The target is a DUF4268 domain-containing protein, or one domain of it: MKDIKNIFQGLENKLRQSPWFEDDWQIYNRGAYLQLYKSNWHNQNQGGIHFETFIEAPQIKQKAFPVCMHAEEDCPSQAKFIQKFLEIESSRIDGWKGFKVSGKGYSICQRTLPLNYKNLEQRLLEEFNRLRQLESGVEQVLREL

The starting design is an 87-residue minibinder: HQSPEEDRAEMAALQAELDVLFGKHAKLHAQYMAAKRELKALEKSGEGKNAKRIAEVEALIESLMNQKEPILIRMGEILMRQEEIQA

Co-folded model of the target and the binder:
Amino acid sequence: MKDIKNIFQGLENKLRQSPWFEDDWQIYNRGAYLQLYKSNWHNQNQGGIHFETFIEAPQIKQKAFPVCMHAEEDCPSQAKFIQKFLEIESSRIDGWKGFKVSGKGYSICQRTLPLNYKNLEQRLLEEFNRLRQLESGVEQVLREL
Amino acid sequence: HQSPEEDRAEMAALQAELDVLFGKHAKLHAQYMAAKRELKALEKSGEGKNAKRIAEVEALIESLMNQKEPILIRMGEILMRQEEIQA
Repeated sequence: MKDIKNIFQGLENKLRQSPWFEDDWQIYNRGAYLQLYKSNWHNQNQGGIHFETFIEAPQIKQKAFPVCMHAEEDCPSQAKFIQKFLEIESSRIDGWKGFKVSGKGYSICQRTLPLNYKNLEQRLLEEFNRLRQLESGVEQVLREL
Repeated sequence: HQSPEEDRAEMAALQAELDVLFGKHAKLHAQYMAAKRELKALEKSGEGKNAKRIAEVEALIESLMNQKEPILIRMGEILMRQEEIQA
């Protein structure tokens, strides 16, 4: 039987062991939520700019895990950040299979994976490694604000 | 190995539990959303003016998140098991 807590714990362990995971990267893992972000991304109260996977009641009804990037209210000049970030990175995101640029509120982009996906932990790791490529775009926009 | 009859019984029991958990979560989620709205309103009223109430609401949010978490995890596990039975 799959255990969501074990899947997210395995994911966290593998992310922390990745060669790109240096001291300024942070992971927040609350069992039903896992966020990956850098210390200067304004992640107060698990908001700000982050990559995330989570399960809430809508995800259970849809039988799907989102893998997404958010820029929440704690993000400085949130709307301007999102606009400038998408100017730089939307073409890259559009080239990623299954990812969609959102353009609604705090949501920047998202892909969903089936809840019953075989090797879900490994698949989530692959999508987080993909999202990590957006780091330079985040850093660039934050410097320009 | 389960028989078809045992599969149907387990599926029904899992669905009954899932329905209860959706209801339990919905009540907690409504309280959580109300607390988030109160916190936002308190923070708009100015720095330092409502520090004690802000801390109380933050503690309430944390408590509600702690109660929601195991419910969400169990709901996801039920769904995964239901998918296995139907496969």

The site is mostly loops, together with a helical patch formed by target A57, I60 and K61. The binder's second helix makes most of the contacts, running from target R30, past E56 and I60, to the target's N-terminal residues and K63, L115 and N116. From the first helix, F22 rests on the helical patch, H25 hydrogen-bonds to target E56, and K40 pairs with target E73. All structures and effects on binding described here are computed predictions, not measurements. Each design is compared with the best one so far, the incumbent.

The first design, L72F in the second helix, comes out far behind in the prediction. The leucine lies against target A32 and E56, and with phenylalanine the binder can no longer be placed reliably. There are no trustworthy new contacts to read, but a rigid ring may be too bulky for this central position.

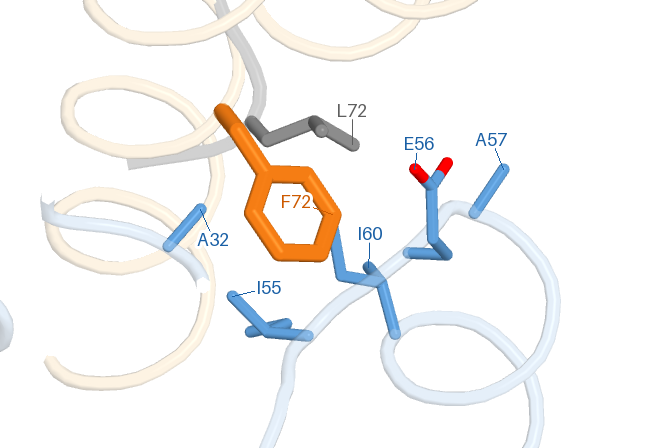
L72F laid onto the earlier design's pose, with the old side chain gray, the new one orange, and target A32, I55, E56, A57 and I60 blue. Each close-up shows one of several predicted models, with close polar atoms joined by dashes; only those that persist from model to model count as bonds in the text.

E62N, earlier in the same helix, leaves predicted binding about where it was. The glutamate's salt bridge to target R30 gives way to hydrogen bonds with that arginine, including one through the backbone, and binder E69 gains contact with target G31. One polar interaction seems to stand in for another, and the start remains the incumbent.

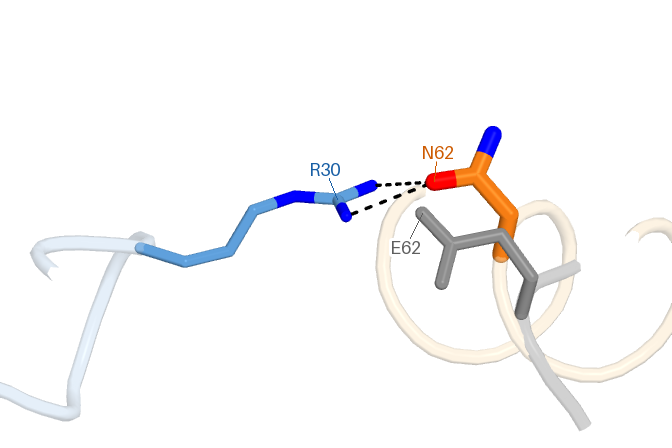
Binder E62N beside target R30.

M75T is a large predicted loss. The methionine reaches from the second helix to target I60, whereas the threonine variant has no dependable docked position. Threonine is shorter, more polar and branched at the beta carbon, so it probably covers that hydrophobic side chain poorly.

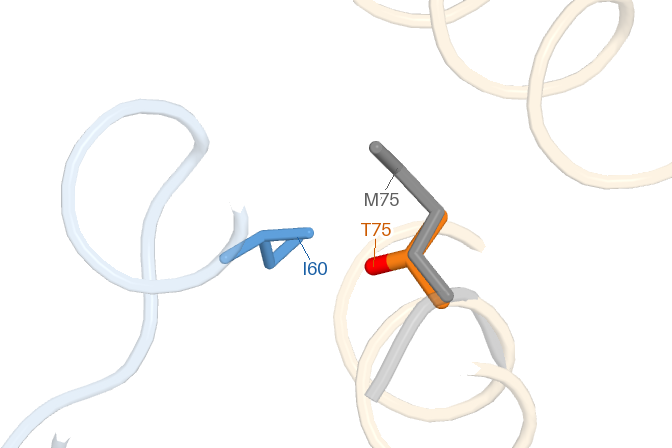
The M75T substitution with target I60.

In the first helix, K40H makes no real difference to the prediction. The lysine's salt bridge to target E73 is lost and the histidine only grazes that residue, while binder E83 picks up a hydrogen bond to target N116. The bridge seems to contribute little, as is common for ion pairs open to water. K40 stays.

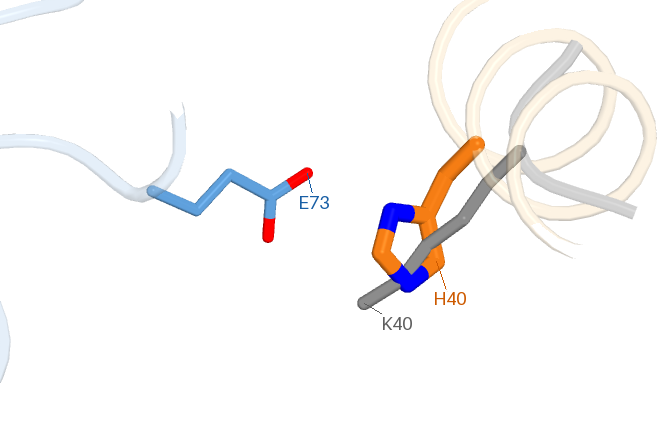
Binder K40H and target E73.

E69D, in the second helix, is predicted to bind more tightly and becomes the incumbent. Aspartate keeps the salt bridge to target R30 and also nestles against R30 and A32. Nearby, binder M65 gains contact with target Y33, and binder I73 with target A32. Carrying the same charge on a side chain one methylene shorter may let the helix settle more snugly against this loop.

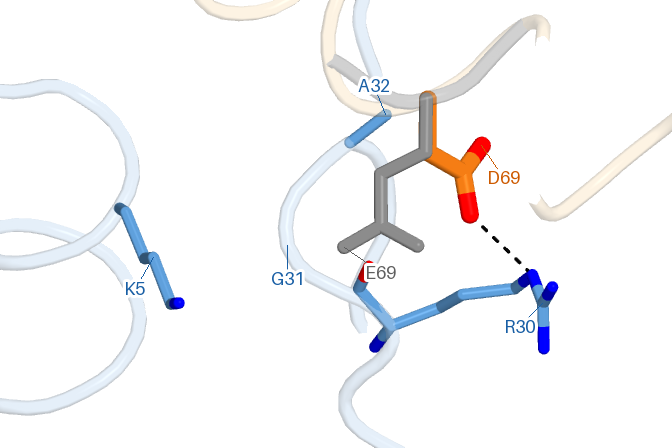
E69D among target K5, R30, G31 and A32.

Adding E77N gives a large predicted gain, and it is carried forward with D69. The glutamate sat against target D3, putting negative charges side by side. Asparagine keeps that contact but hydrogen-bonds to D3 and to the backbone of target I4. The likely benefit is twofold: the neutral amide removes a repulsion, and it supplies a donor that ties the second helix to the target's N-terminus.

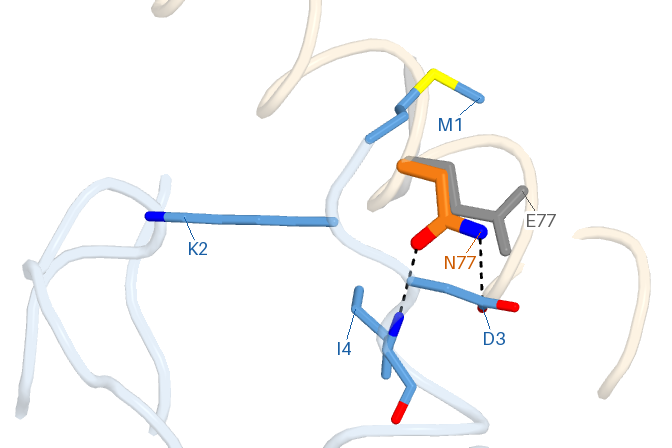
E77N next to target M1, K2, D3 and I4.

L72F, now made on this new incumbent, is a poorer predicted binder. Where leucine leans mainly on target E56, the ring touches A32, I55, E56 and A57. However, binder K68 loses its salt bridge to target E56, and binder M65 loses target Y33. The ring apparently makes room for itself at its neighbours' expense, which would also fit the earlier result with phenylalanine.

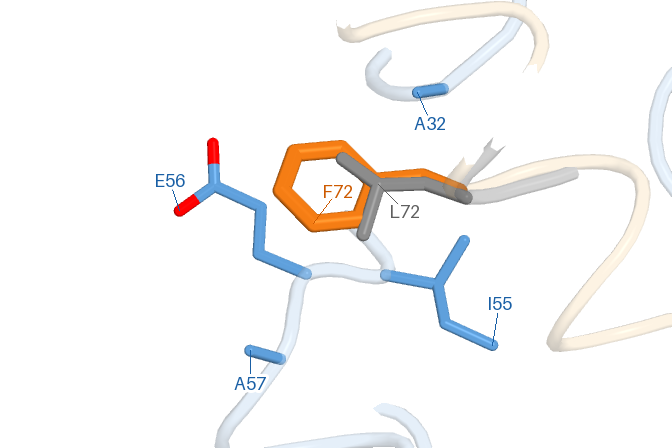
L72F with target A32, I55, E56 and A57.

N77M is expected to hurt badly. Methionine lies against target M1 and D3 but cannot reproduce the hydrogen bonds to D3 and the I4 backbone, and binder M80 shifts from target D3 to target F65. Since methionine is also uncharged, the asparagine's advantage probably goes beyond charge removal to its hydrogen bonding and compact shape.

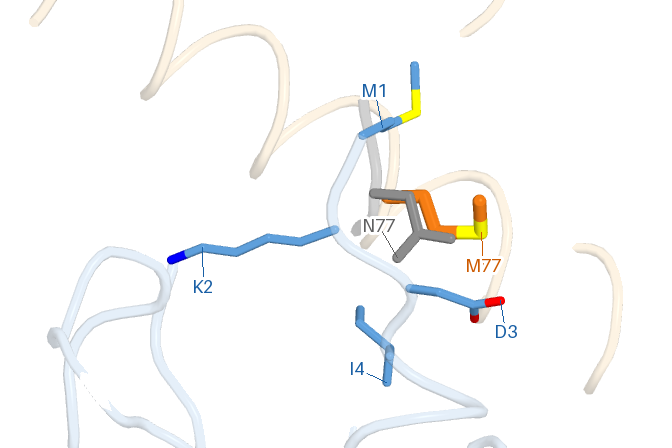
N77M alongside target M1, K2, D3 and I4.

With L72A, the design comes out behind in the prediction. The leucine's contact with target E56 goes, and alanine scarcely reaches A32, I55 and I60. Binder F22 also loses target I60, and binder L79 loses target K63. Taken with the phenylalanine results, this suggests a space of fairly definite size, which alanine underfills and an aromatic ring crowds.

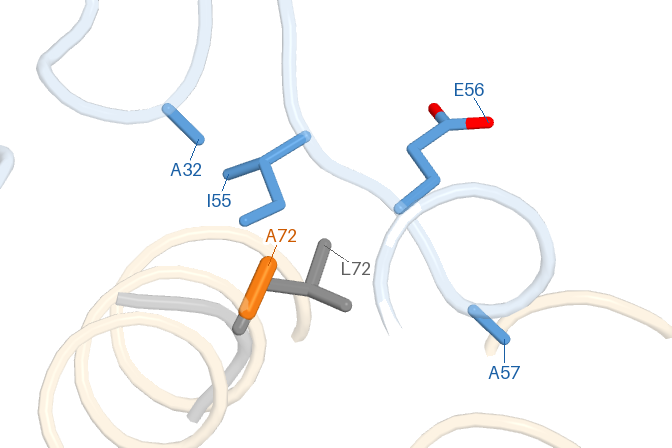
L72A with target A32, I55, E56 and A57.

L79V, near the end of the second helix, is expected to help and joins D69 and N77 in the incumbent. Leucine touched target I60, K63 and L115; valine keeps K63 and L115 but gives up I60, and binder M80 loses its contact with target D3. A smaller hydrophobic group may fit more easily here, though the contacts alone do not explain the gain.

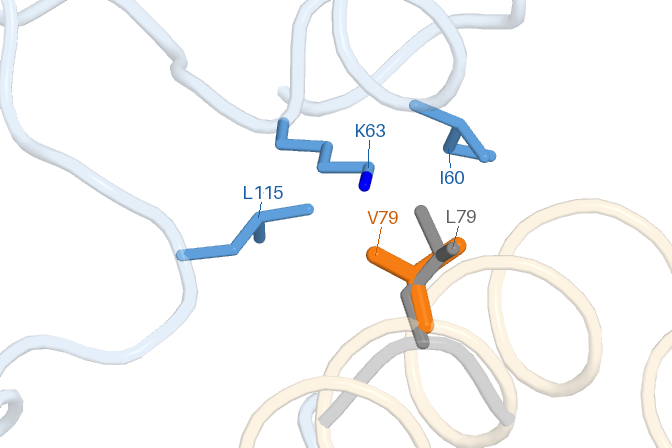
L79V among target I60, K63 and L115.

A turn further along, E83L comes out level in the prediction and is not kept. Glutamate makes a salt bridge to target K63 and a hydrogen bond to N116, while leucine simply rests against both. Nonpolar contact may compensate for the polar bonds, or this end of the helix may matter little.

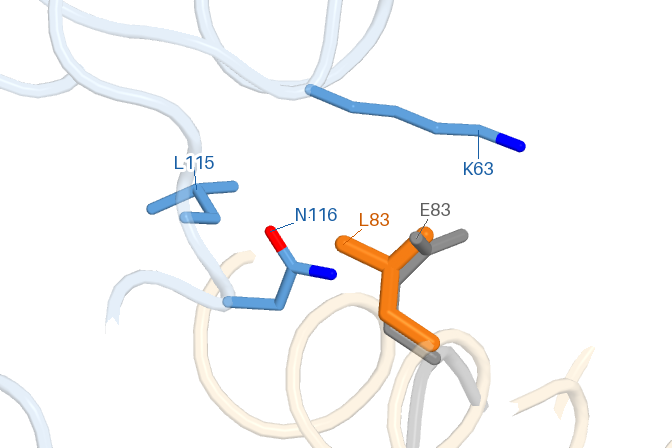
E83L near target K63, L115 and N116.

E43K has no appreciable predicted effect. Neither glutamate nor lysine makes a lasting contact with the target from this first-helix position, which is presumably why even a charge reversal is tolerated. The incumbent stands.

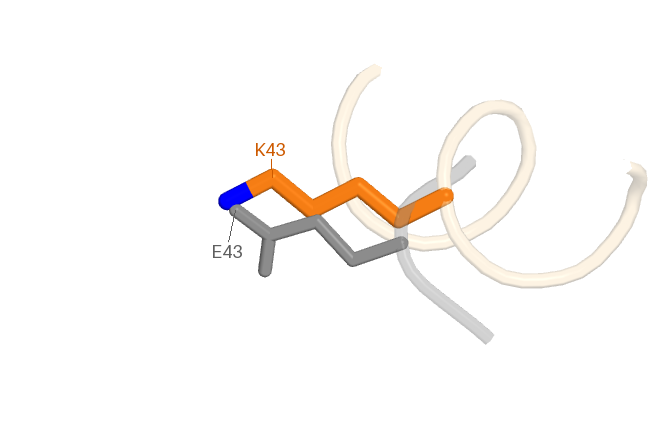
Binder E43K, with no target residue close enough to be drawn.

Predicted binding is also much the same with N66S, in the second helix. The asparagine hydrogen-bonds to target R30, whereas serine has no consistent partner, and the salt bridge from binder E62 to R30 disappears as well. These interactions look dispensable, perhaps because binder D69 still holds the arginine. N66 is retained.

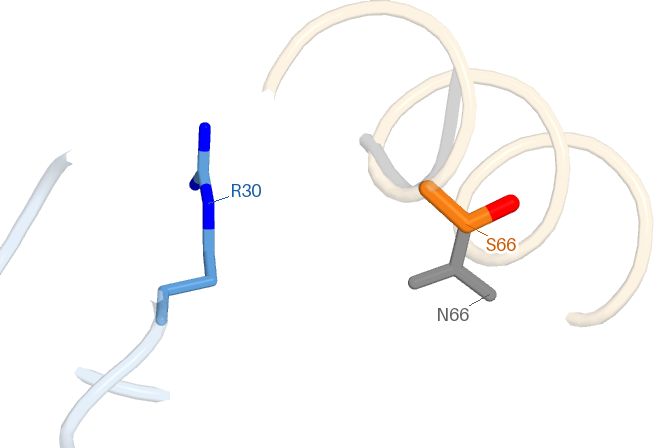
The N66S substitution beside target R30.

M75I is predicted to bind far more weakly. Isoleucine still meets target I60, as methionine did, but the surroundings rearrange. Binder F22 loses target I60, V79 trades target K63 for I60, and E83 loses its hydrogen bond to target N116. New contacts from binder L72 to target I55 and from binder E83 to target K63 evidently do not make up for it. Isoleucine and threonine are both beta-branched, so the position may need methionine's long, flexible shape as well as its hydrophobicity.

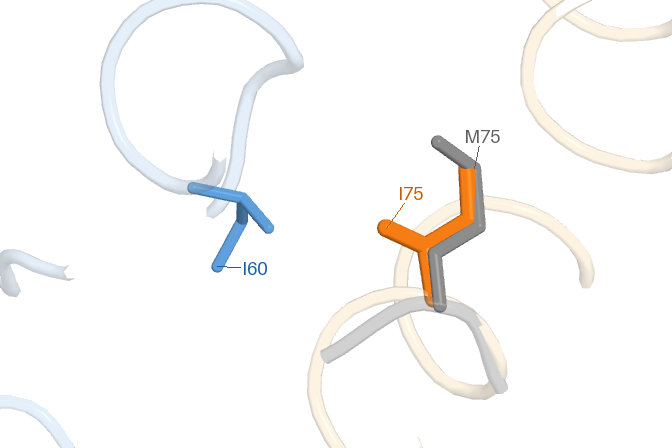
Binder M75I with target I60.

Back on the first helix, H29F is neither a predicted gain nor a loss. Histidine only brushes target E56, and phenylalanine finds no steady contact. Added hydrophobic surface seems to offer nothing without a partner to bury it against, and H29 stays.

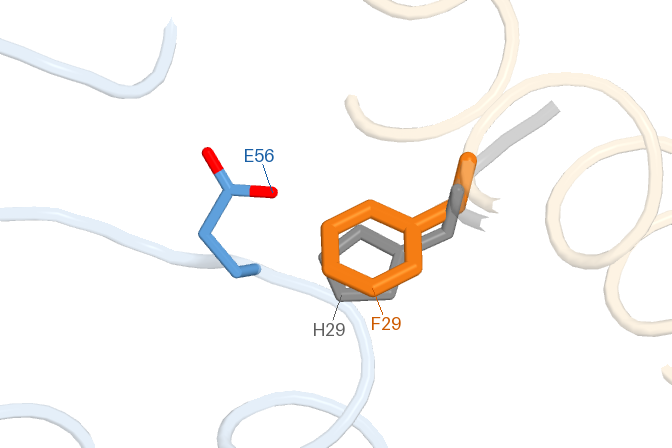
Binder H29F and target E56.

H25T, a turn away, roughly ties with the incumbent in the prediction and is not adopted. The histidine hydrogen-bonded to target E56 in the starting model, but in the incumbent it merely skims E56 and A57. Threonine keeps a glancing contact with A57, and binder M80 loses target L115. Little appears to depend on this histidine.

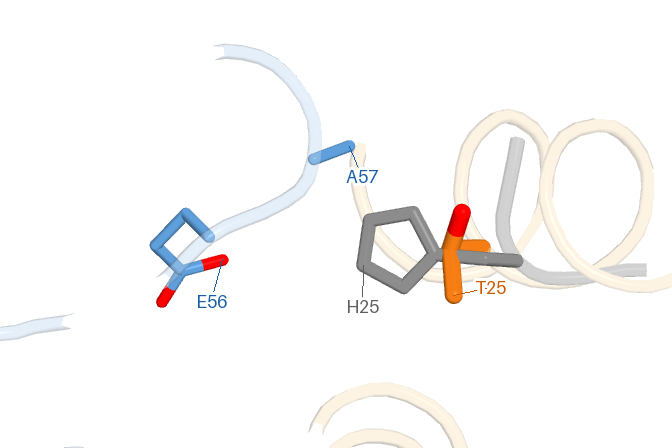
H25T near target E56 and A57.

The best design overall carries E69D, E77N and L79V, has a confidently modelled interface, and is a far better predicted binder than the start: HQSPEEDRAEMAALQAELDVLFGKHAKLHAQYMAAKRELKALEKSGEGKNAKRIAEVEALIESLMNQKDPILIRMGNIVMRQEEIQA

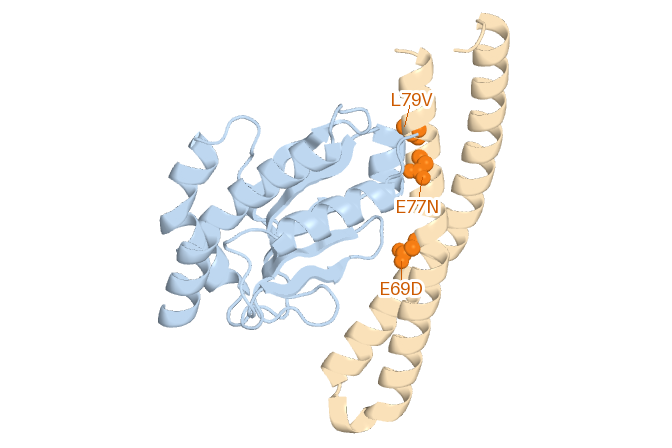
The whole final complex, with the target pale blue, the binder pale orange, and the side chains that differ from the start as orange spheres.

Against this target, the predictions favor a closely fitted second helix with a hydrophobic middle and a polar anchor on each side. In the middle, they prefer a medium-sized leucine at binder position 72, against target E56, and an unbranched methionine at 75, on target I60. The anchors are a short acid at 69, paired with target R30, and a neutral amide at 77, hydrogen-bonded to target D3 and the I4 backbone. At 79, a compact valine against target K63 and L115 is preferred to leucine. Binder F22, M65, K68, I73, M80 and R81 also line the modelled interface, but their preferences are untested.

The things to avoid, by these predictions, are an aromatic ring or a very small side chain at 72, beta-branched residues at 75, and either a negative charge or a long nonpolar side chain at 77. Binder positions 25, 29, 40, 43, 62, 66 and 83 each tolerate the one substitution tried, even where it costs a salt bridge. Extra contacts at a single residue are a poor guide here, and the predictions appear to favor side chains whose size and polarity suit their own spot while leaving their neighbours well seated.